# Mutations in a minibinder against a response regulatory domain-containing protein

The target is a response regulatory domain-containing protein.

Target sequence: MTSPSTILVVEDEPLVSMALVDDLETEGFVVIETANAAQAVKILETRSDIRIIITDVDMPGTMDGLMLAAAVADRWPPIRIIVVSGHRSVDITDIPDGSVFYSKPYRSAEIIETMNEMLA

Starting binder sequence: PSPFERLIIRFRESIVELAAGEGLPEAAEEIASRIVAVAERDGKLTLKEVLSFYEELQKGLSGASEELKGQIRKYMNHLIRKAKEAEQ

Structure prediction before any mutation:
């Protein structure tokens, strides 16, 4: 039996984050929850086992989710990236190559299917 | 505690904190504590219990911001889906 894959979730709405995390954990993933890009970067700098990051790009602050996705692609290239947004302004060319985008509301099942493909 | 119990316990912690930020900590604590007790006792919630719980939240937190109400709605829809799946 292989070790479970570790997933980083970046979502500033706690109850929304919990619903996604519950579905991911039900599927056997290990999940680390963070509320913003700064927390996510601190986690990435201290861990080497994160396989996928799922980030909301609608987060206000000093670093938004698009900036985080770019930083992950530059600094941690093996990590696969899933971007979620409730905003129509996200251009697919603005996310790193090989990243997958979902608009809100998303279905956890669709994200999980993509994650399984990314980890295959 | 079971994964489901942990989900409900985390919900209580988050809802109480969020509601306190909007001046409604007592209502959130009272409602969430009841559902945690049911989940801890039974290891699950029935669909009827989830729907009743959602109604209590809507009434008890009717004064909350639309942002908080929106988060509650998303979470409760998640619980409803899980309860329906468990009954099949």
């Amino acid at each position: 039996m292989t070790s479970p894959s570790t997933i980083l979730v970046v979502e500033d709405e706690p109850l929304v984050s919990m619903a996604l995390v519950d579905d991911l954990e039900t599927e056997g993933f290990v999940v680390i929850e963070t509320a913003n890009a700064a927390q996510a970067v601190k986690i990435l700098e201290t861990r080497s086992d994160i396989r996928i990051i799922i980030t909301d790009v609608d987060m206000p602050g000093t670093m938004d989710g698009l900036m985080l996705a770019a930083a992950v692609a530059d600094r941690w290239p093996p990590i696969r990236i899933i971007v979620v947004s409730g905003h129509r302004s996200v251009d697919i060319t603005d996310i790193p190559d090989g990243s997958v985008f979902y608009s809100k509301p998303y279905r956890s099942a669709e994200i999980i299917e993509t994650m399984n493909e990314m980890l295959a | 505690p079971s994964p489901f119990e942990r989900l409900i316990i985390r919900f209580r912690e988050s809802i109480v904190e969020l509601a306190a930020g909007e001046g409604l900590p007592e209502a959130a604590e009272e409602i969430a504590s009841r559902i945690v007790a049911v989940a801890e006792r039974d290891g699950k919630l029935t669909l009827k219990e989830v729907l009743s719980f959602y109604e209590e939240l809507q009434k008890g937190l009717s004064g909350a911001s639309e942002e908080l109400k929106g988060q509650i709605r998303k979470y409760m829809n998640h619980l409803i889906r899980k309860a329906k799946e468990a009954e099949q």

All structures and binding effects here are model predictions, so experiments might show something different.

## Q71R

The starting binder serves as the working design. Its Gln71, on helix 4, rests against the target's Glu13 and Leu15 and hydrogen-bonds to the Leu15 backbone. What is the predicted binding consequence of Q71R?

Decline. The drop is large, and the mutant has no reliable pose on the target. Arginine could complement Glu13 in charge, but is probably too long to preserve glutamine's fit against the backbone.

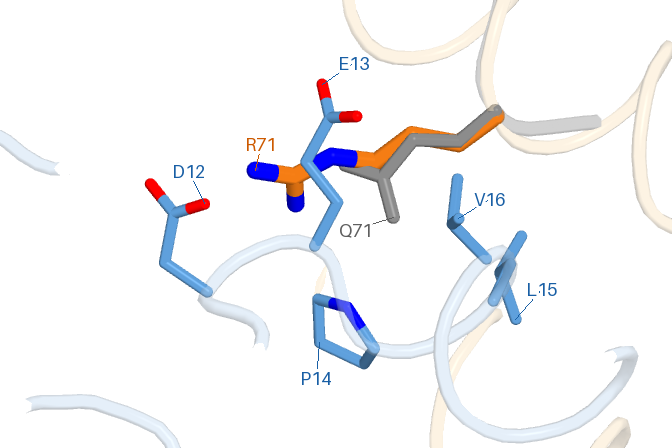
Q71R overlaid on the earlier pose near target Glu13 and Leu15, with the old side chain gray, the new one orange and target residues blue. Here and below, any dashes link polar atoms that lie close in one sampled model; a bond that most other predictions lack is treated as absent in the text.

## R10N + R81Q

On binder helix 1, Arg10 lies against target Met18 and forms a salt bridge with Glu33. On helix 4, Arg81 pairs with target Asp23. Is R10N + R81Q predicted to make the binder stickier?

No, it is predicted to be far less sticky, and its placement becomes uncertain. Neutral amides cannot form salt bridges, a plausible cause, though each mutation's share is unknown.

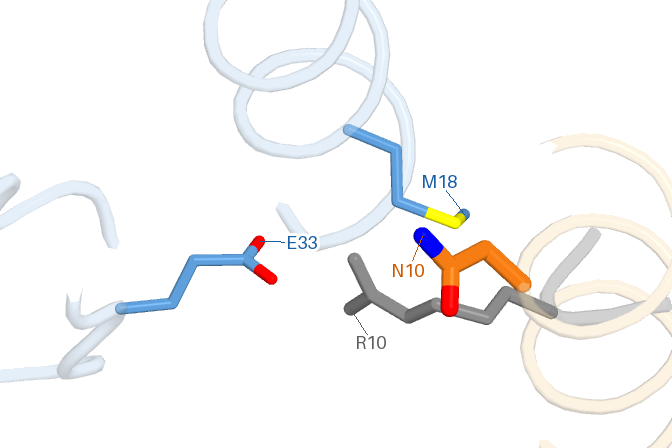
R10N overlaid on the earlier pose beside target Met18 and Glu33.

## L18T + H78V

Leu18, on binder helix 1, touches target Pro14 and Leu15. His78, on helix 4, meets target Ala19 and hydrogen-bonds to Asp22. Is L18T + H78V expected to be beneficial, detrimental or neutral?

Strongly detrimental in the prediction, with no clear binding arrangement. Threonine offers less nonpolar surface, valine's side chain cannot hydrogen-bond, and both are beta-branched, a shape less suited to helices. Any of these could contribute.

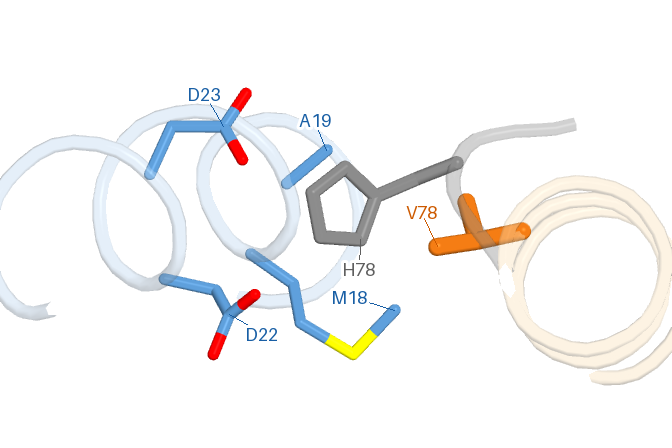
H78V with target Ala19, Asp22 and Asp23.

## L18V

Here the binder's Leu18, which contacts target Pro14 and Leu15, changes alone. Is modelled binding tighter, looser or the same with valine?

Much looser in the model, which cannot place the mutant with confidence. Valine is still hydrophobic, so leucine's reach and shape seem to matter.

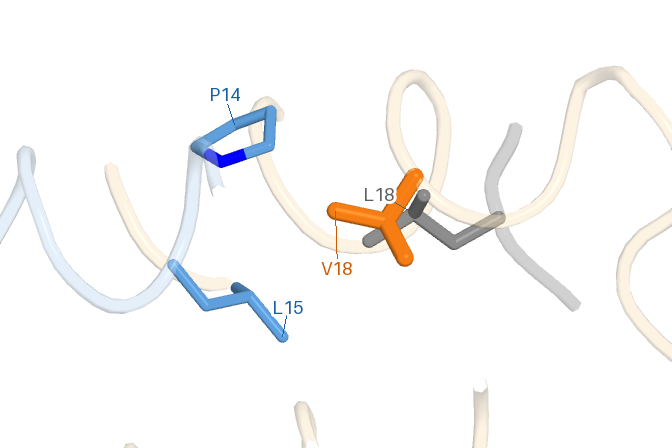
L18V with target Pro14 and Leu15.

## Q71R + R81P

The binder's Gln71 bonds to the backbone of target Leu15, and its Arg81 pairs with target Asp23. Which word describes the predicted effect of Q71R + R81P?

Decline, and a steep one, leaving no dependable pose. Q71R is already very costly alone. Proline may also distort helix 4, but that cannot be separated out.

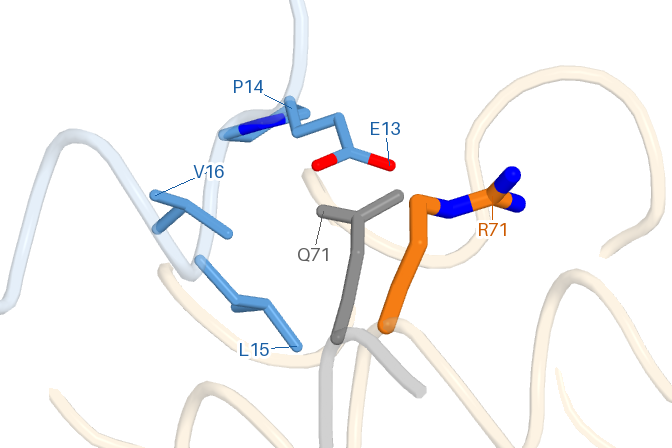
Q71R laid onto the earlier pose near target Glu13, Pro14 and Leu15.

## I72E

Ile72, on binder helix 4, only grazes target Leu15. Is I72E expected to make the binder stickier?

No, the prediction is far less sticky, with no settled pose. So slight a contact does not explain the result. Perhaps the charge disturbs the binder's own hydrophobic packing.

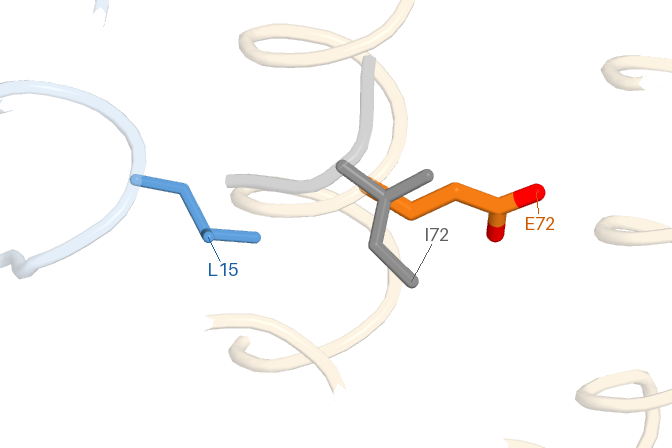
I72E overlaid on the earlier pose beside target Leu15.

## Q71H + H78R

The binder's Gln71 hydrogen-bonds to the target's Leu15 backbone, while its His78 sits against target Ala19 and bonds to Asp22. Which prediction fits Q71H + H78R: beneficial, detrimental or neutral?

Detrimental, by a wide computed margin, and the new contacts are uncertain. Both replacements can donate hydrogen bonds, which suggests that geometry matters at one or both sites.

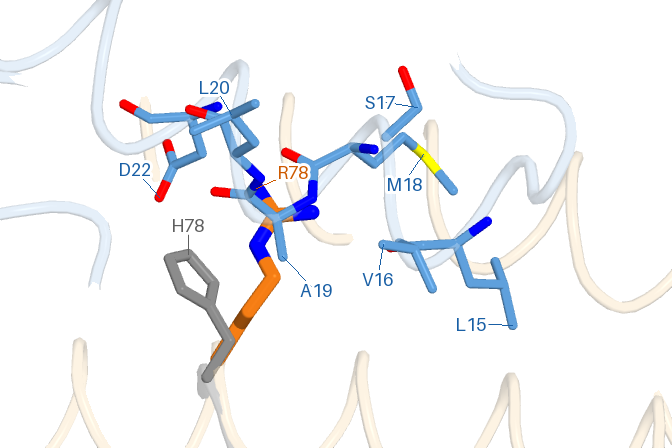
H78R laid onto the earlier pose near target Met18, Ala19 and Asp22.

## Q71R + K82M

On binder helix 4, Gln71 contacts target Glu13 and Leu15, while Lys82 forms a salt bridge with target Asp22 and hydrogen-bonds to Thr26. Does Q71R + K82M give tighter, looser or unchanged predicted binding?

Far looser, according to the model, with no convincing pose. Methionine lacks lysine's charged tip, although Q71R alone could account for the loss.

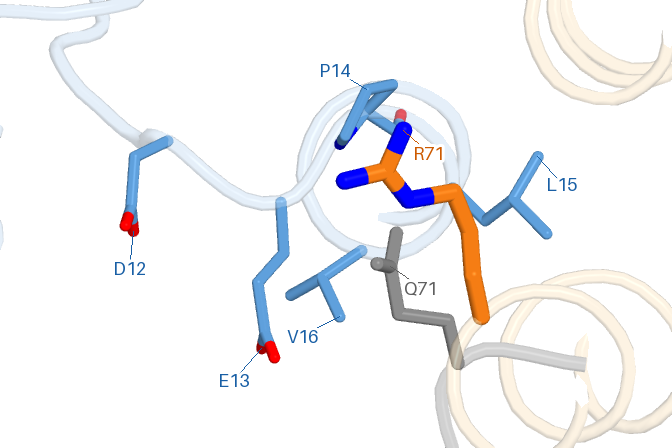
Q71R overlaid on the earlier pose near target Asp12, Glu13 and Leu15.

## K82E

This mutation reverses the charge of binder Lys82, the partner of target Asp22 and Thr26. What happens to predicted binding?

Decline. It is severe, and the binder's position becomes unclear. Glutamate probably turns attraction into repulsion beside the target's acidic Asp22 and Asp23.

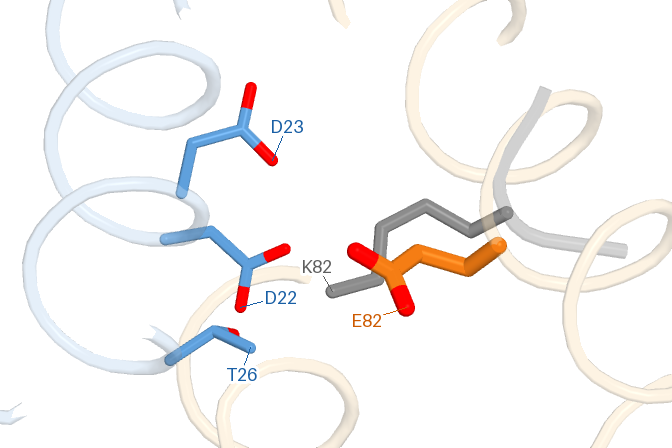
K82E laid onto the earlier pose with target Asp22, Asp23 and Thr26.

## R10Y + H78V

The binder's Arg10 engages target Met18 and Glu33, and its His78 engages target Ala19 and Asp22. Should R10Y + H78V be stickier in the model?

No, it is modelled as much less sticky, without a trustworthy pose. Tyrosine cannot keep the salt bridge, nor valine the hydrogen bond, and either loss may be responsible.

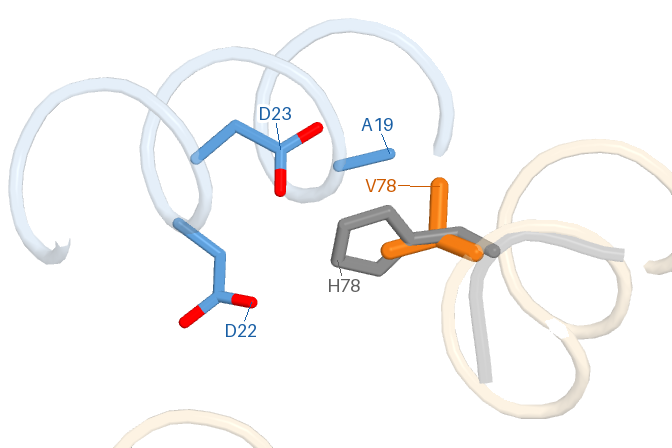
H78V overlaid on the earlier pose with target Ala19, Asp22 and Asp23.

## F11L + R81E

Phe11, on binder helix 1, presses against target Leu15, and binder Arg81 pairs with target Asp23. Is the forecast for F11L + R81E beneficial, detrimental or neutral?

Highly detrimental to predicted binding, with the pose unresolved. Leucine may cover Leu15 less fully, and glutamate may repel Asp23. Neither mutation is tested alone.

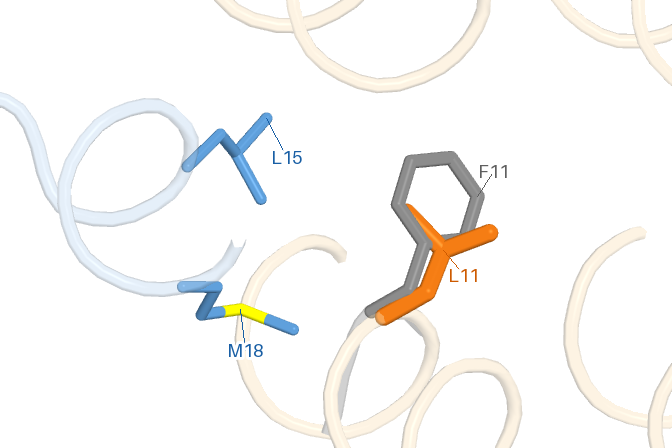
F11L with target Leu15 and Met18.

## L18F + K74G

Binder Leu18 touches target Pro14 and Leu15. Lys74, on binder helix 4, forms a salt bridge with target Glu13 and leans on Val16. What is the computed verdict on L18F + K74G: tighter, looser or the same?

Much looser, as computed, and no reliable complex emerges. Phenylalanine might crowd its site, while glycine removes side-chain packing and may destabilize the helix.

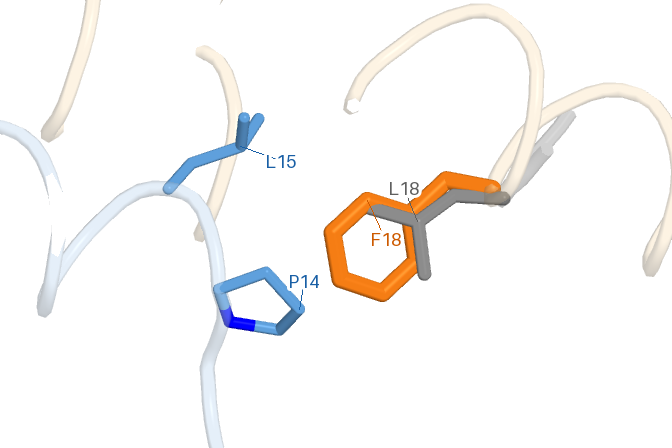
L18F laid onto the earlier pose beside target Pro14 and Leu15.

## K74D

The binder's Lys74, in contact with target Glu13 and Val16, becomes aspartate. What verdict sums up the expected effect on binding?

Decline. The predicted loss is large and the placement doubtful. A short, acidic side chain probably repels Glu13 and offers Val16 little nonpolar surface.

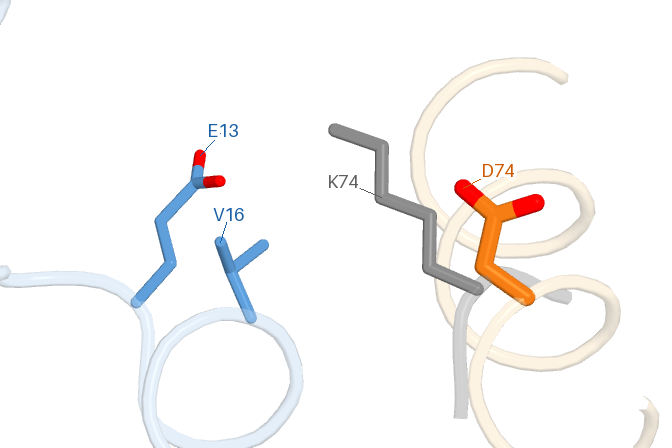
K74D with target Glu13 and Val16.

## R10N + Q71Y

Binder Arg10 touches target Met18 and pairs with Glu33, while binder Gln71 bonds to the target's Leu15 backbone. Is R10N + Q71Y predicted to be stickier?

No, it is expected to be far less sticky, and its contacts cannot be assigned. Asparagine gives up charge and reach, and tyrosine may be too bulky for glutamine's place. Either could explain the drop.

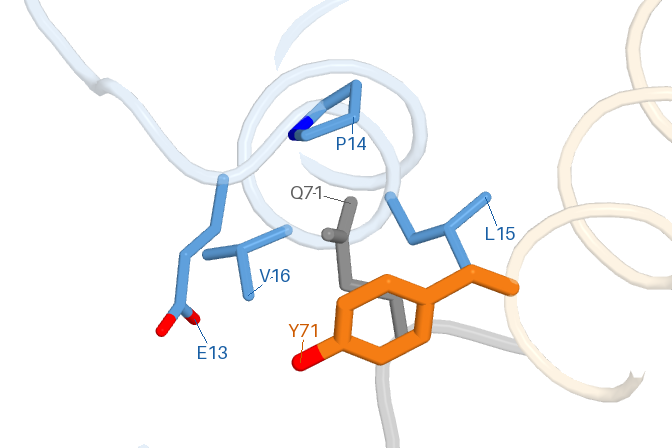
Q71Y with target Glu13, Pro14, Leu15 and Val16.

## R10M

The binder's Arg10 lies along target Met18 and makes a salt bridge with Glu33. Would the model call R10M beneficial, detrimental or neutral?

Very detrimental, with no firm predicted pose. Methionine keeps a long, flexible chain but has no charge, which suggests that the pairing with Glu33 matters.

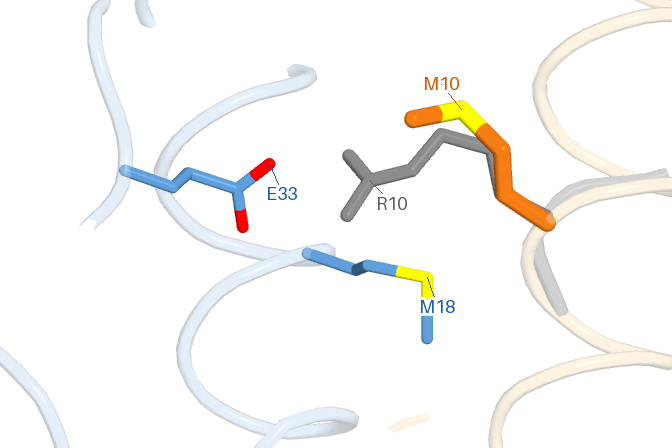
R10M overlaid on the earlier pose with target Met18 and Glu33.

## K74F

The working design is still the starting binder, whose Lys74 pairs with target Glu13 and touches Val16. Is predicted binding tighter, looser or the same with K74F?

Far tighter in the prediction, and this mutant becomes the working design. Phe74 gives up the salt bridge and nestles against target Val16, Ala19 and Tyr106. Covering this largely hydrophobic patch with a ring appears to be worth more than the charge pair.

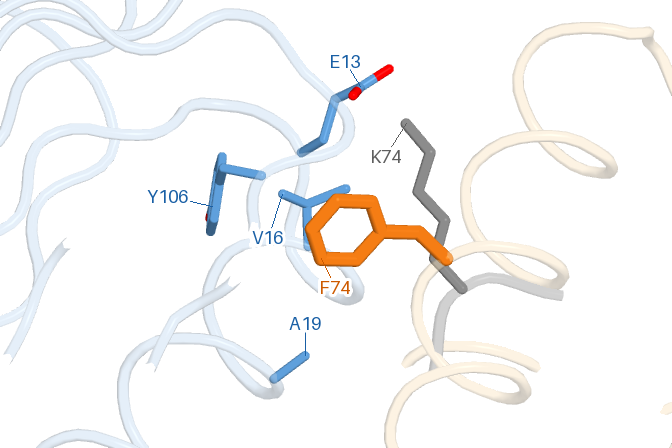
K74F with target Glu13, Val16, Ala19 and Tyr106.

## I15L + Y75F

In the working design, Ile15 on helix 1 has no consistent target contact, and Tyr75 on helix 4 rests on target Leu15 and Met18. Which word captures the predicted effect of I15L + Y75F?

Improvement. Both mutations join K74F in the working design. The binder's new Leu15 just brushes the target's Leu15, while binder Phe75 sits against target Met18 and Ala19. Losing the hydroxyl may suit this nonpolar surface, and leucine may adjust the binder's internal packing, but neither mutation can be credited alone.

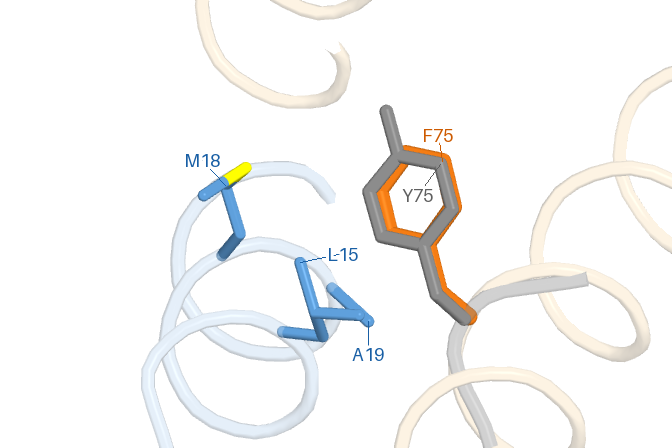
Y75F with target Leu15, Met18 and Ala19.

## L7K + R10H

On helix 1 of the working design, Leu7 contacts target Met18 and Asp22, while Arg10 touches target Met18 and pairs with Glu33. Is L7K + R10H expected to make the binder stickier?

No, it is predicted to be much less sticky, so neither mutation is kept. Binder Lys7 gains a salt bridge with Asp22 but leaves Met18, and His10 keeps Met18 but loses Glu33. Elsewhere, binder Lys82 switches from target Asp22 to Asp23, and binder Phe75 picks up target Leu15. The lost pairing with Glu33 is a likely contributor, consistent with R10M, though L7K may carry its own cost.

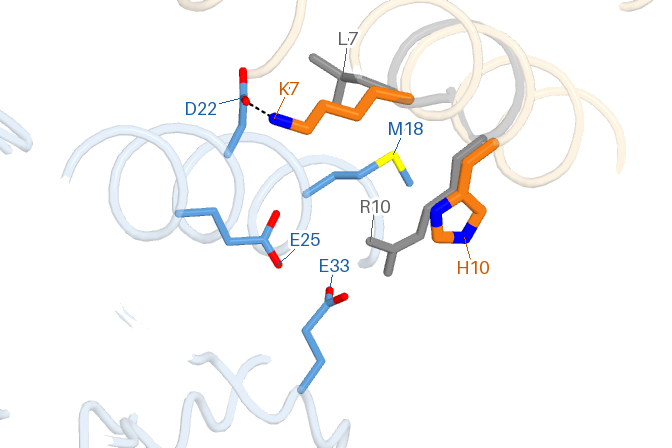
L7K + R10H with target Met18, Asp22, Glu25 and Glu33.

## What this target wants from a binder

The best design carries I15L + K74F + Y75F. It is predicted to bind far better than the start, with a confidently modelled interface.

Final binder sequence: PSPFERLIIRFRESLVELAAGEGLPEAAEEIASRIVAVAERDGKLTLKEVLSFYEELQKGLSGASEELKGQIRFFMNHLIRKAKEAEQ

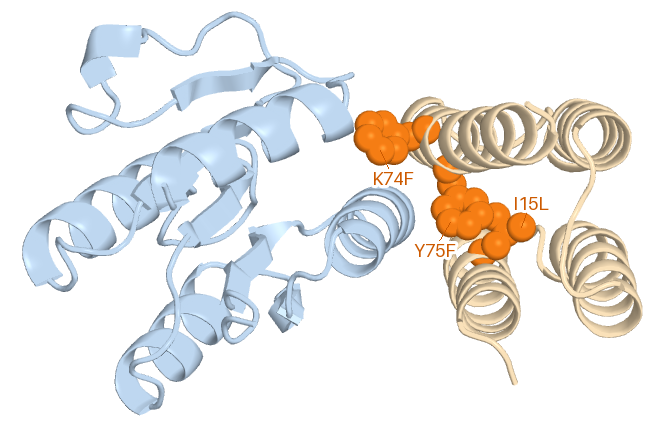
The whole final complex, with the target pale blue, the binder pale orange and side chains that differ from the start as orange spheres.

The predictions favor hydrophobic cover for the target's Leu15, Val16, Met18, Ala19 and Tyr106. The clearest gain comes from phenylalanine at binder position 74. The binder's Phe11 and Leu18 cover target Leu15, while its Leu7 and Phe75 meet target Met18.

Around that patch, the predictions favor well-fitted polar partners. Binder Gln71 bonds to the target's Leu15 backbone, and binder His78 to target Asp22 and Asp23. The binder's positively charged Arg10, Arg81 and Lys82 pair with target Glu33, Asp23 and Asp22, respectively. Evidence for binder positions 7, 11, 15, 75, 78 and 81 is less direct, since they change only in combinations.

The predictions disfavor acidic residues at binder positions 72, 74 and 82, shortening Leu18 to valine, replacing Gln71 with arginine, and removing the charge of Arg10.